User: The target is a CULT domain-containing protein from Colwelliaceae: MEISELFITPQVNRKPFYDGDKGAPYKFKCPICRTKNVIPFEVMLHATWDWKENLDSDARKEIDLKFSLSPTGKSHEGGWTCINFIDCKSCASKLVSYIGFNEYYNSVYKLTEQGLAQVKT

The starting design is a 93-residue minibinder: MEEEVREAVRELRRLLERGRVGELSYREMKRIAEAVAYLNALRNLRAYFMLPDALEAYKEHGGDKKLAVKLAKQIIAYYEGRDREFYEIVYSN

Modelled complex:
Amino acid sequence: MEISELFITPQVNRKPFYDGDKGAPYKFKCPICRTKNVIPFEVMLHATWDWKENLDSDARKEIDLKFSLSPTGKSHEGGWTCINFIDCKSCASKLVSYIGFNEYYNSVYKLTEQGLAQVKT
Amino acid sequence: MEEEVREAVRELRRLLERGRVGELSYREMKRIAEAVAYLNALRNLRAYFMLPDALEAYKEHGGDKKLAVKLAKQIIAYYEGRDREFYEIVYSN
């Protein structure tokens, strides 16, 4: 697996949210075709649970390098690292996103968009 | 899906009661943990994110019986909504 340079700089996606909240969908424009993509919060969240185990060692190294991931496994803001593989609904480009989830106050969370790249085929 | 998860947790509880949870492989334990986590994620996101760490510890220690018991108790507590118990198990020896 080889991934592109990053299309975005880190930014907080939205206002804080709490346990029991529905969670806002992750919205982004495909960097290739500019079509808006919407991923429901639950889909995004569930897709990140096993990302390390679903990658071979070369793919894992590429992800670590391109997103500058910590050896500790923590996100850049000190929370949980979530890697999500996405096919653009319009052009079917294979994308990979790096999202940081951070509990920065008891039961209060924020989502930070840390990176977005294309999986080169 | 909910019925399959309920049956899986019931079986896990039975194994725990018999002292046999150590017989579950990492893969079997992970499958149960994932099913419970997917049902409960929005109710308790902290536990959702802590379970992968507990599973990784179990995988690294080759099915350690003490870790298996601890993980089984965490999964059951999470499924049953006993959040205080879930966190207390994290800090138990």
């Amino acid at each position: 697996m080889e991934i592109s340079e990053l299309f975005i700089t880190p930014q907080v996606n939205r206002k804080p949210f709490y346990d029991g909240d529905k969670g806002a969908p992750y919205k982004f424009k495909c960097p290739i075709c500019r079509t808006k993509n919407v991923i429901p919060f639950e889909v995004m969240l569930h897709a990140t649970w096993d990302w390390k185990e679903n990658l071979d060692s070369d793919a894992r190294k590429e992800i670590d390098l391109k997103f500058s991931l910590s050896p500790t496994g923590k996100s850049h803001e000190g929370g949980w690292t979530c890697i999500n593989f996405i096919d653009c609904k319009s052009c079917a480009s294979k994308l990979v996103s790096y999202i940081g989830f951070n509990e920065y106050y008891n039961s209060v969370y924020k989502l930070t968009e840390q990176g977005l790249a294309q999986v080169k085929t | 899906m909910e019925e399959e998860v309920r049956e899986a947790v019931r079986e896990l509880r039975r194994l725990l009661e018999r002292g046999r949870v150590g017989e579950l492989s990492y893969r079997e334990m992970k499958r149960i943990a994932e099913a419970v986590a997917y049902l409960n994620a929005l109710r308790n996101l902290r536990a959702y994110f802590m379970l992968p760490d507990a599973l990784e510890a179990y995988k690294e220690h080759g099915g350690d019986k003490k870790l298996a018991v601890k993980l089984a108790k965490q999964i059951i507590a999470y499924y049953e909504g006993r959040d205080r118990e879930f966190y207390e198990i994290v800090y138990s020896n």

Where do they meet?

Advisor: All structures and binding effects here are computational predictions, with no experimental measurements behind them. On the target, the site combines a helical stretch, including F41, L45, H46, W49, D50 and E53, with strand residues W80, F101, E103 and Y109 and loop residues such as F17, D19 and G20. The binder meets it with helix 2, helix 3 and the loop between them. Each variant is compared with the parent, meaning the best design so far.

User: What does Y26H do in the binder's helix 2?

Advisor: Predicted affinity is essentially unchanged, so the parent stays. The tyrosine rests against target E53 and hydrogen-bonds to it, whereas the shorter histidine only grazes it. Binder K59 also loses its salt bridge to that glutamate, which suggests that neither link matters much.

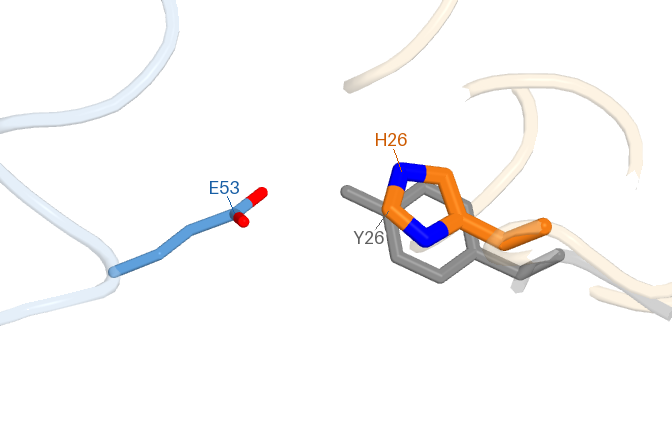
Y26H beside target E53, with the old side chain gray, the new one orange and the target's residues blue. Here and below, any dashes link polar atoms that lie close in one sampled model; the description keeps to bonds found in a majority of the models.

User: And L42W, in the loop between the two helices?

Advisor: The predicted effect is neutral, and the edit is not kept. The leucine touches target F41, while the tryptophan spreads over target G20, D21, K22, F41 and E42. Both make the same backbone hydrogen bond to target G20. There seems to be room for a large ring here, but no reward for it.

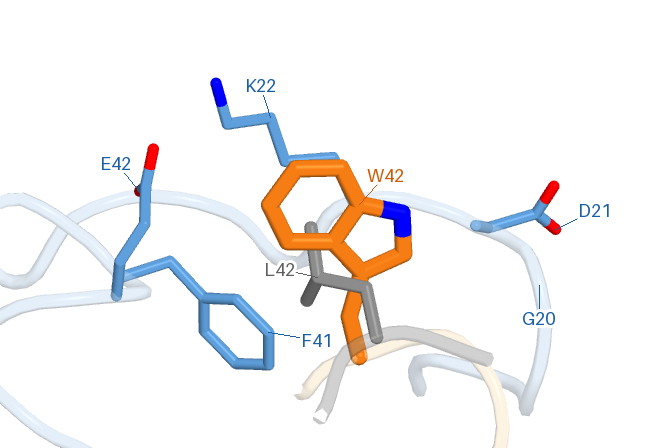
L42W with target G20, D21, K22, F41 and E42.

User: How does Y38H fare in helix 2?

Advisor: Predicted affinity rises, and this variant becomes the parent. Both rings lie against target H46. Elsewhere, binder K30 now packs against target E53, and binder E56 is no longer close to that like charge. The smaller ring may let the helix settle differently, but the contacts at position 38 don't explain the gain.

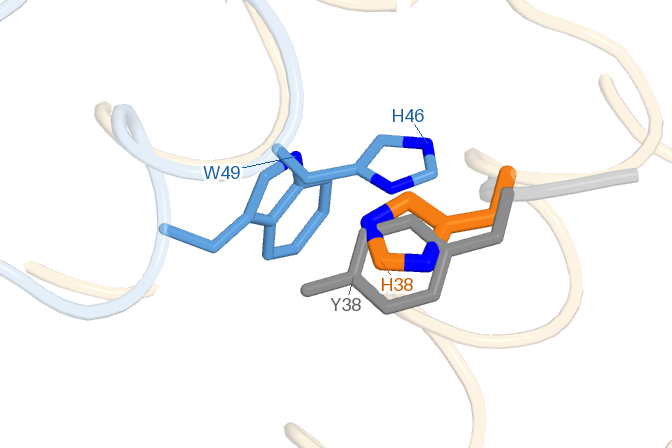
Y38H with target H46 and W49.

User: What about Y48V and F49I together, in helix 3?

Advisor: The predicted effect is strongly negative, with no reliable bound arrangement, and both edits are dropped. In the parent, binder Y48 lies against target L45 and W49 and hydrogen-bonds to W49 and the backbone of L45 and H46. Binder F49 nestles among target L45, W80 and F101. Smaller, beta-branched side chains probably cannot fill the space of these rings, and they suit a helix less well. This variant cannot apportion the damage between them.

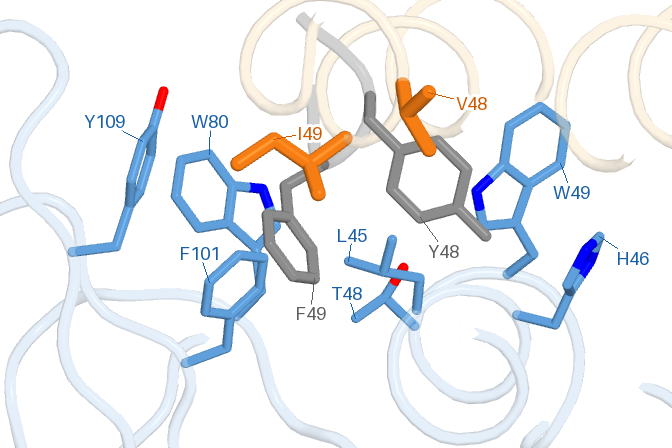
Y48V and F49I with target L45, H46, T48, W49, W80, F101 and Y109.

User: What happens with P52E, further along helix 3?

Advisor: Predicted affinity falls, so the proline stays. It touches target W49, while the glutamate packs against and hydrogen-bonds to both target T48 and W49. Meanwhile binder Y48 loses its bond to the backbone of target H46, and binder R46 stops packing on target E103. The new hydrogen bonds may not repay the cost of partly burying a charge beside a tryptophan.

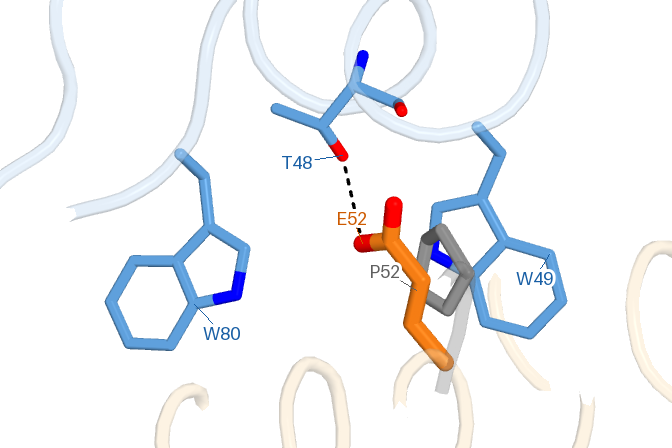
P52E with target T48, W49 and W80.

User: What does R46Q do in the same helix?

Advisor: Its predicted effect is negative, and it is set aside. The arginine forms a salt bridge with target E103, packs against that residue and W80, and makes a backbone hydrogen bond to target Y109. Glutamine keeps only a faint contact with E103. The position likely needs arginine's reach and positive charge.

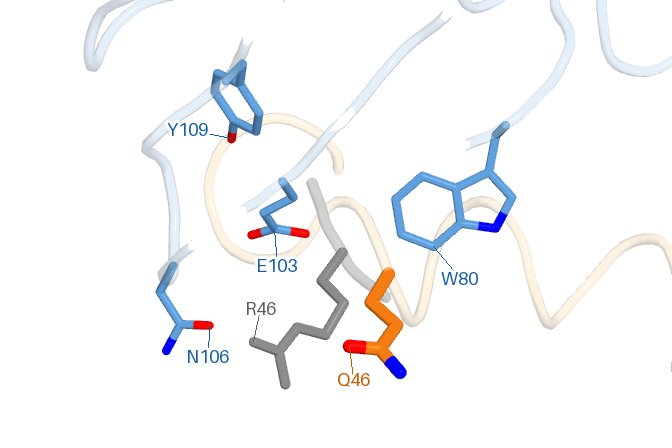
R46Q with target W80, E103, N106 and Y109.

User: And A37D, in helix 2?

Advisor: Predicted affinity falls sharply, and the complex can no longer be modelled with confidence, so the alanine remains. Its methyl group sits against target W49. Aspartate would press a larger, charged group onto that ring, probably with little room and little water to stabilize it.

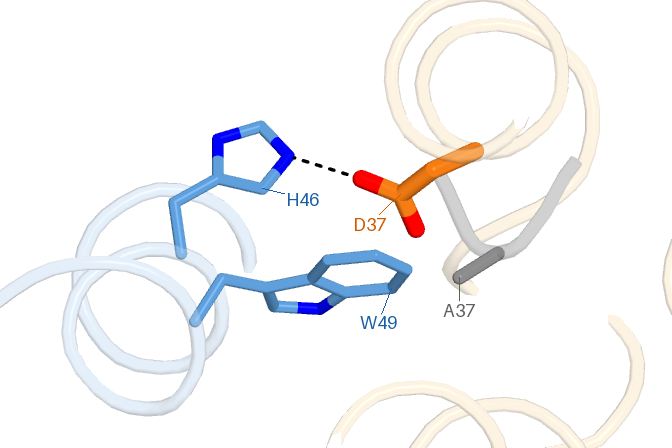
A37D with target H46 and W49.

User: How about A33R in helix 2 with L45S in helix 3?

Advisor: The pair has a large negative predicted effect, leaving no dependable pose, and is discarded. Binder A33 is another small residue against target W49. Binder L45 packs among target F17, L45 and Y109, with a backbone hydrogen bond to target D19. Arginine could crowd the tryptophan, and serine could leave a hydrophobic patch uncovered. Either or both may be responsible.

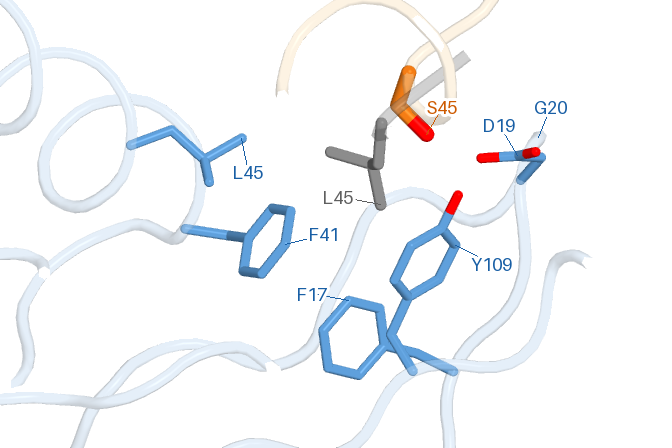
L45S, with the variant laid onto the parent's pose, among target F17, D19, G20, F41, L45 and Y109.

User: What if L45I is paired with Y48V?

Advisor: Predicted affinity falls, and the parent is retained. The isoleucine keeps the backbone bond to target D19 and the contact with Y109, but trades target F17 and L45 for F41 and F101. The valine touches only target L45, giving up the tyrosine's hydrogen bonds and its packing on target W49. That loss is a plausible cause, though neither edit is isolated. Since Y48V still allows a pose here, F49I probably contributed to the earlier collapse.

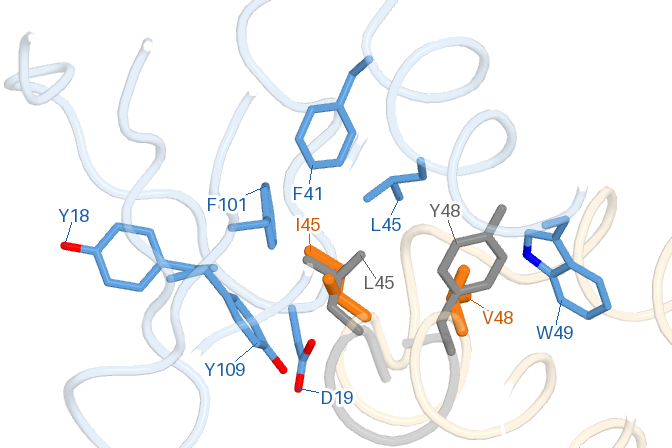
L45I and Y48V with target Y18, D19, F41, L45, W49, F101 and Y109.

User: What comes of E56W, in helix 3?

Advisor: Predicted affinity holds level, and the edit is not adopted. The glutamate just brushes target K52, and the tryptophan finds no lasting partner. Binder H38 picks up a contact with target W49, without evident benefit.

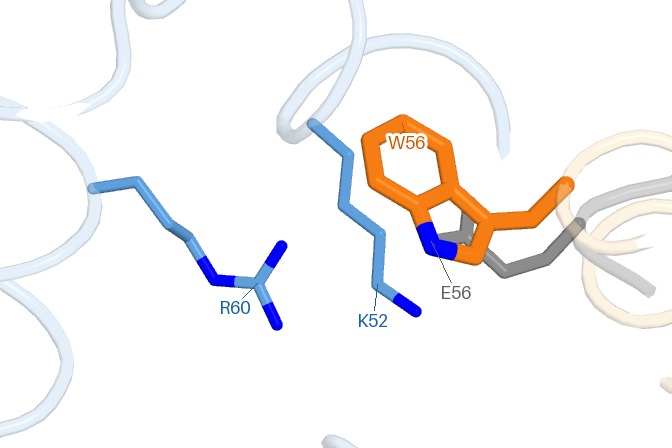
E56W with target K52 and R60.

User: And K30F, in helix 2?

Advisor: The predicted effect is positive, making this the new parent. The lysine forms salt bridges with target D50 and E53. Phenylalanine gives those up, still packs against E53 and adds target W49. Elsewhere, binder D53 gains a salt bridge to target K74. Covering the tryptophan with a nonpolar ring may be worth more than the lysine's ion pairs, which compete with water.

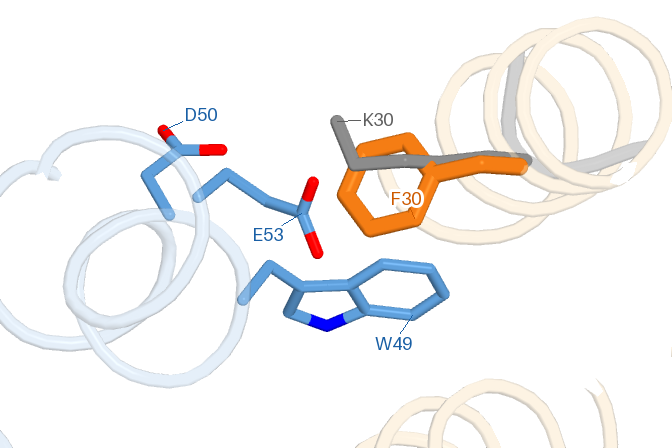
K30F with target W49, D50 and E53.

User: What does K59N do in helix 3?

Advisor: It leaves predicted affinity about where it was, so the parent stands. The lysine hardly reaches target E53 by now, and the asparagine has no persistent contact. A salt bridge appears between binder E56 and target K52, but this edge of the interface seems to contribute little.

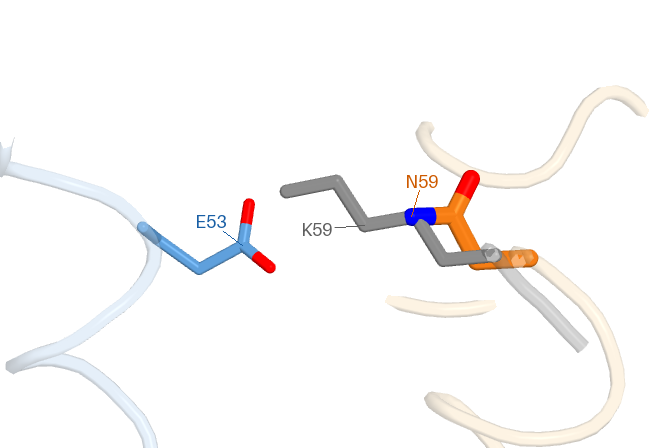
K59N with target E53.

User: How do E34R in helix 2 and P52L in helix 3 fare together?

Advisor: Predicted affinity rises substantially, and both edits are carried forward. Binder E34 lies on target W49, close to the like charge of target D50. Arginine keeps the tryptophan contact and replaces that repulsion with a salt bridge. At position 52, leucine extends the proline's contact with target W49 to T48, as glutamate did, but without a charge. Binder A41 also comes to touch target L45. Both edits make chemical sense, but their shares of the gain cannot be separated.

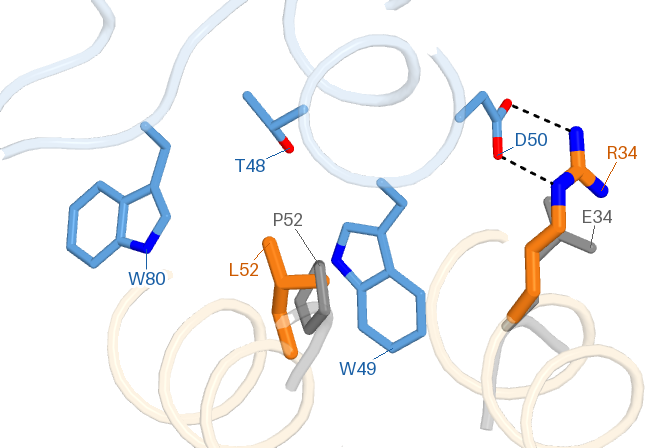
E34R and P52L with target T48, W49, D50 and W80.

User: What about F49L, in helix 3?

Advisor: The predicted effect is negative, so the phenylalanine stays. In this parent its ring touches target L45, T48, W80, F101 and Y109. Leucine keeps T48, W80 and F101 but misses the other two. Being hydrophobic is apparently not enough, and this largely aromatic pocket seems to need the breadth of a ring.

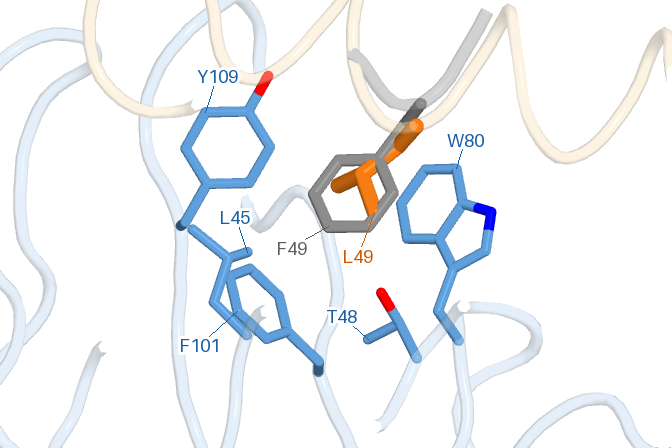
F49L with target L45, T48, W80, F101 and Y109.

User: And Y26F, back in helix 2?

Advisor: There is no appreciable change in predicted affinity, and the parent is kept. Removing the hydroxyl removes the hydrogen bond to target E53 and leaves the ring with no regular contact. As with histidine here, that bond appears dispensable.

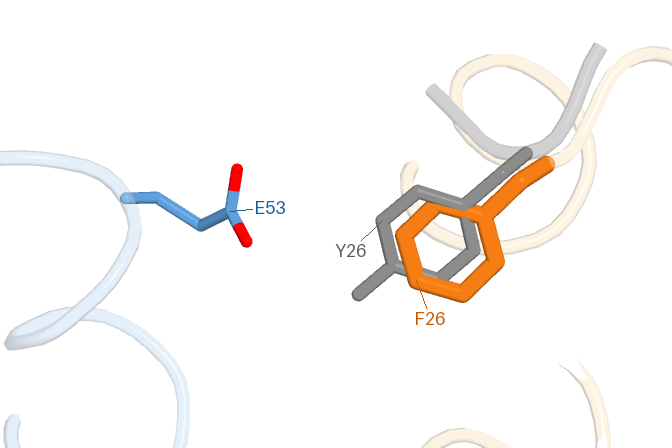
Y26F with target E53.

User: What does L42F do in the connecting loop?

Advisor: Its predicted effect is neutral, so it is not taken up. The leucine now touches target K22 and F41, and phenylalanine adds target E42 and L45. Like tryptophan, it covers more surface to no advantage, perhaps because these contacts are shallow.

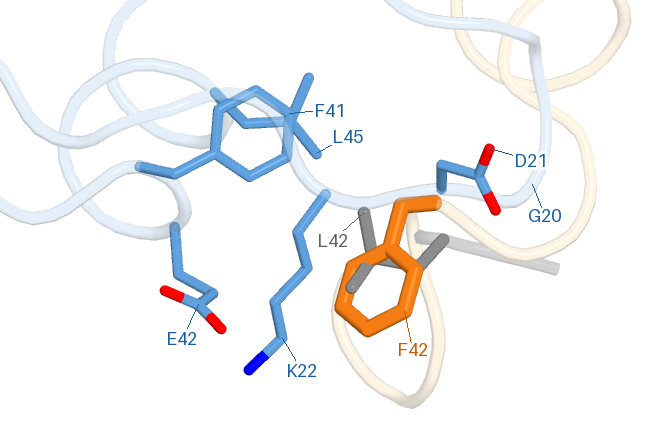
L42F with target G20, D21, K22, F41, E42 and L45.

User: How about G22A, in the loop before helix 2?

Advisor: Predicted affinity stays much the same, as does the parent. Neither glycine nor alanine engages the target, and the loop seems to tolerate the added methyl group.

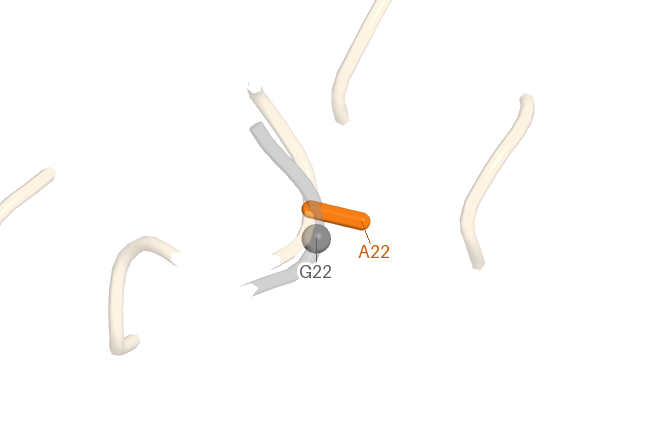
G22A, with no target residue close enough to be drawn.

User: And R84E, in helix 5?

Advisor: The predicted effect is negligible, and the arginine remains. Neither side chain makes sustained contact with the target, which probably explains why reversing the charge goes unnoticed.

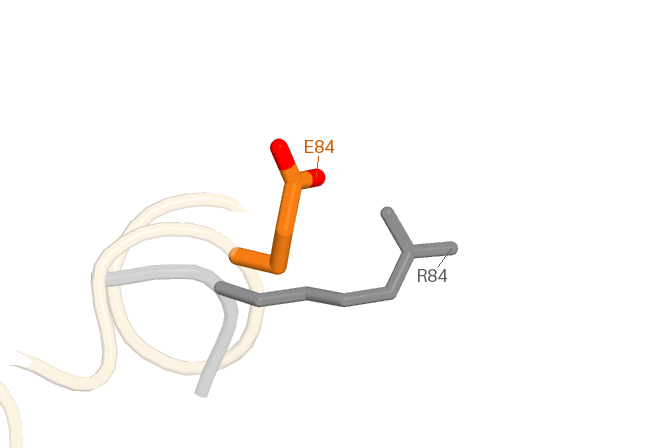
R84E, with no target residue near enough to show.

User: What happens with Y48Q, in helix 3?

Advisor: Predicted affinity falls steeply, and the edit is dropped. The tyrosine packs against target L45 and W49 and hydrogen-bonds to the backbone of L45. Glutamine offers just a hydrogen bond to W49. The loss spreads, as binder A41 and F49 both part from target L45, and binder F49 also leaves target T48. Together with the valine variants, this suggests that the tyrosine ring supports the packing around it.

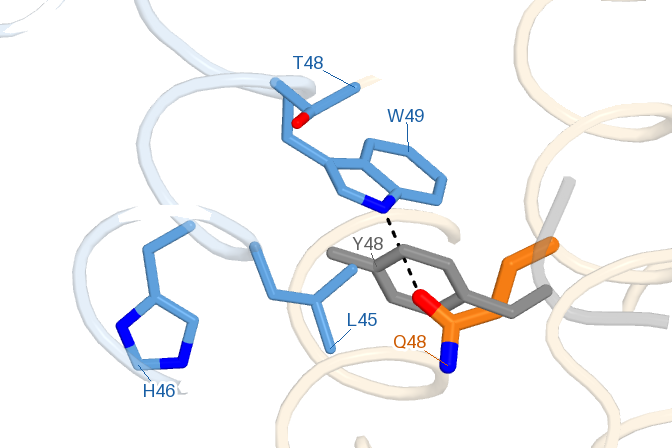
Y48Q with target L45, H46, T48 and W49.

User: Which design is best overall?

Advisor: It is the parent carrying K30F, E34R, Y38H and P52L. Its predicted affinity is far above that of the starting design, and its interface is modelled with confidence.

Its sequence is: MEEEVREAVRELRRLLERGRVGELSYREMFRIARAVAHLNALRNLRAYFMLLDALEAYKEHGGDKKLAVKLAKQIIAYYEGRDREFYEIVYSN

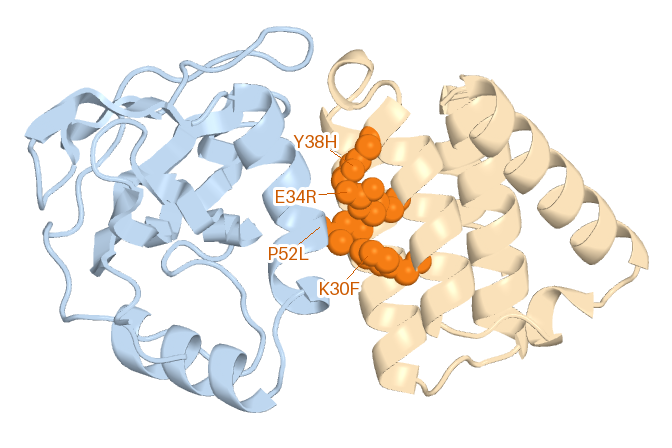
The whole final complex, with the target pale blue, the binder pale orange and the side chains that differ from the start as orange spheres.

User: So what does this target want from a binder?

Advisor: The predictions favor a close, mostly nonpolar cover over target W49 and the neighboring hydrophobic surface. Binder Y48 and F49 are central, with the tyrosine against target L45 and W49 and the phenylalanine in the pocket lined by target W80, F101 and Y109. Around target W49, they favor an aromatic ring at binder position 30 and a small residue at 37. The best design also has alanine at 33 and leucines at 45 and 52, although the evidence for those choices comes from paired edits.

Positive charge is favored opposite two target acids: binder R46 faces E103, and binder R34, introduced together with L52, faces D50. Histidine is preferred to tyrosine at binder position 38, for unclear reasons. Binder positions 22, 26, 42, 56, 59 and 84 tolerate the edits tried without a predicted gain.

The predictions argue against acidic side chains at binder positions 37 and 52, against removing the charge at 46, and against swapping the rings at 48 and 49 for smaller or nonaromatic side chains.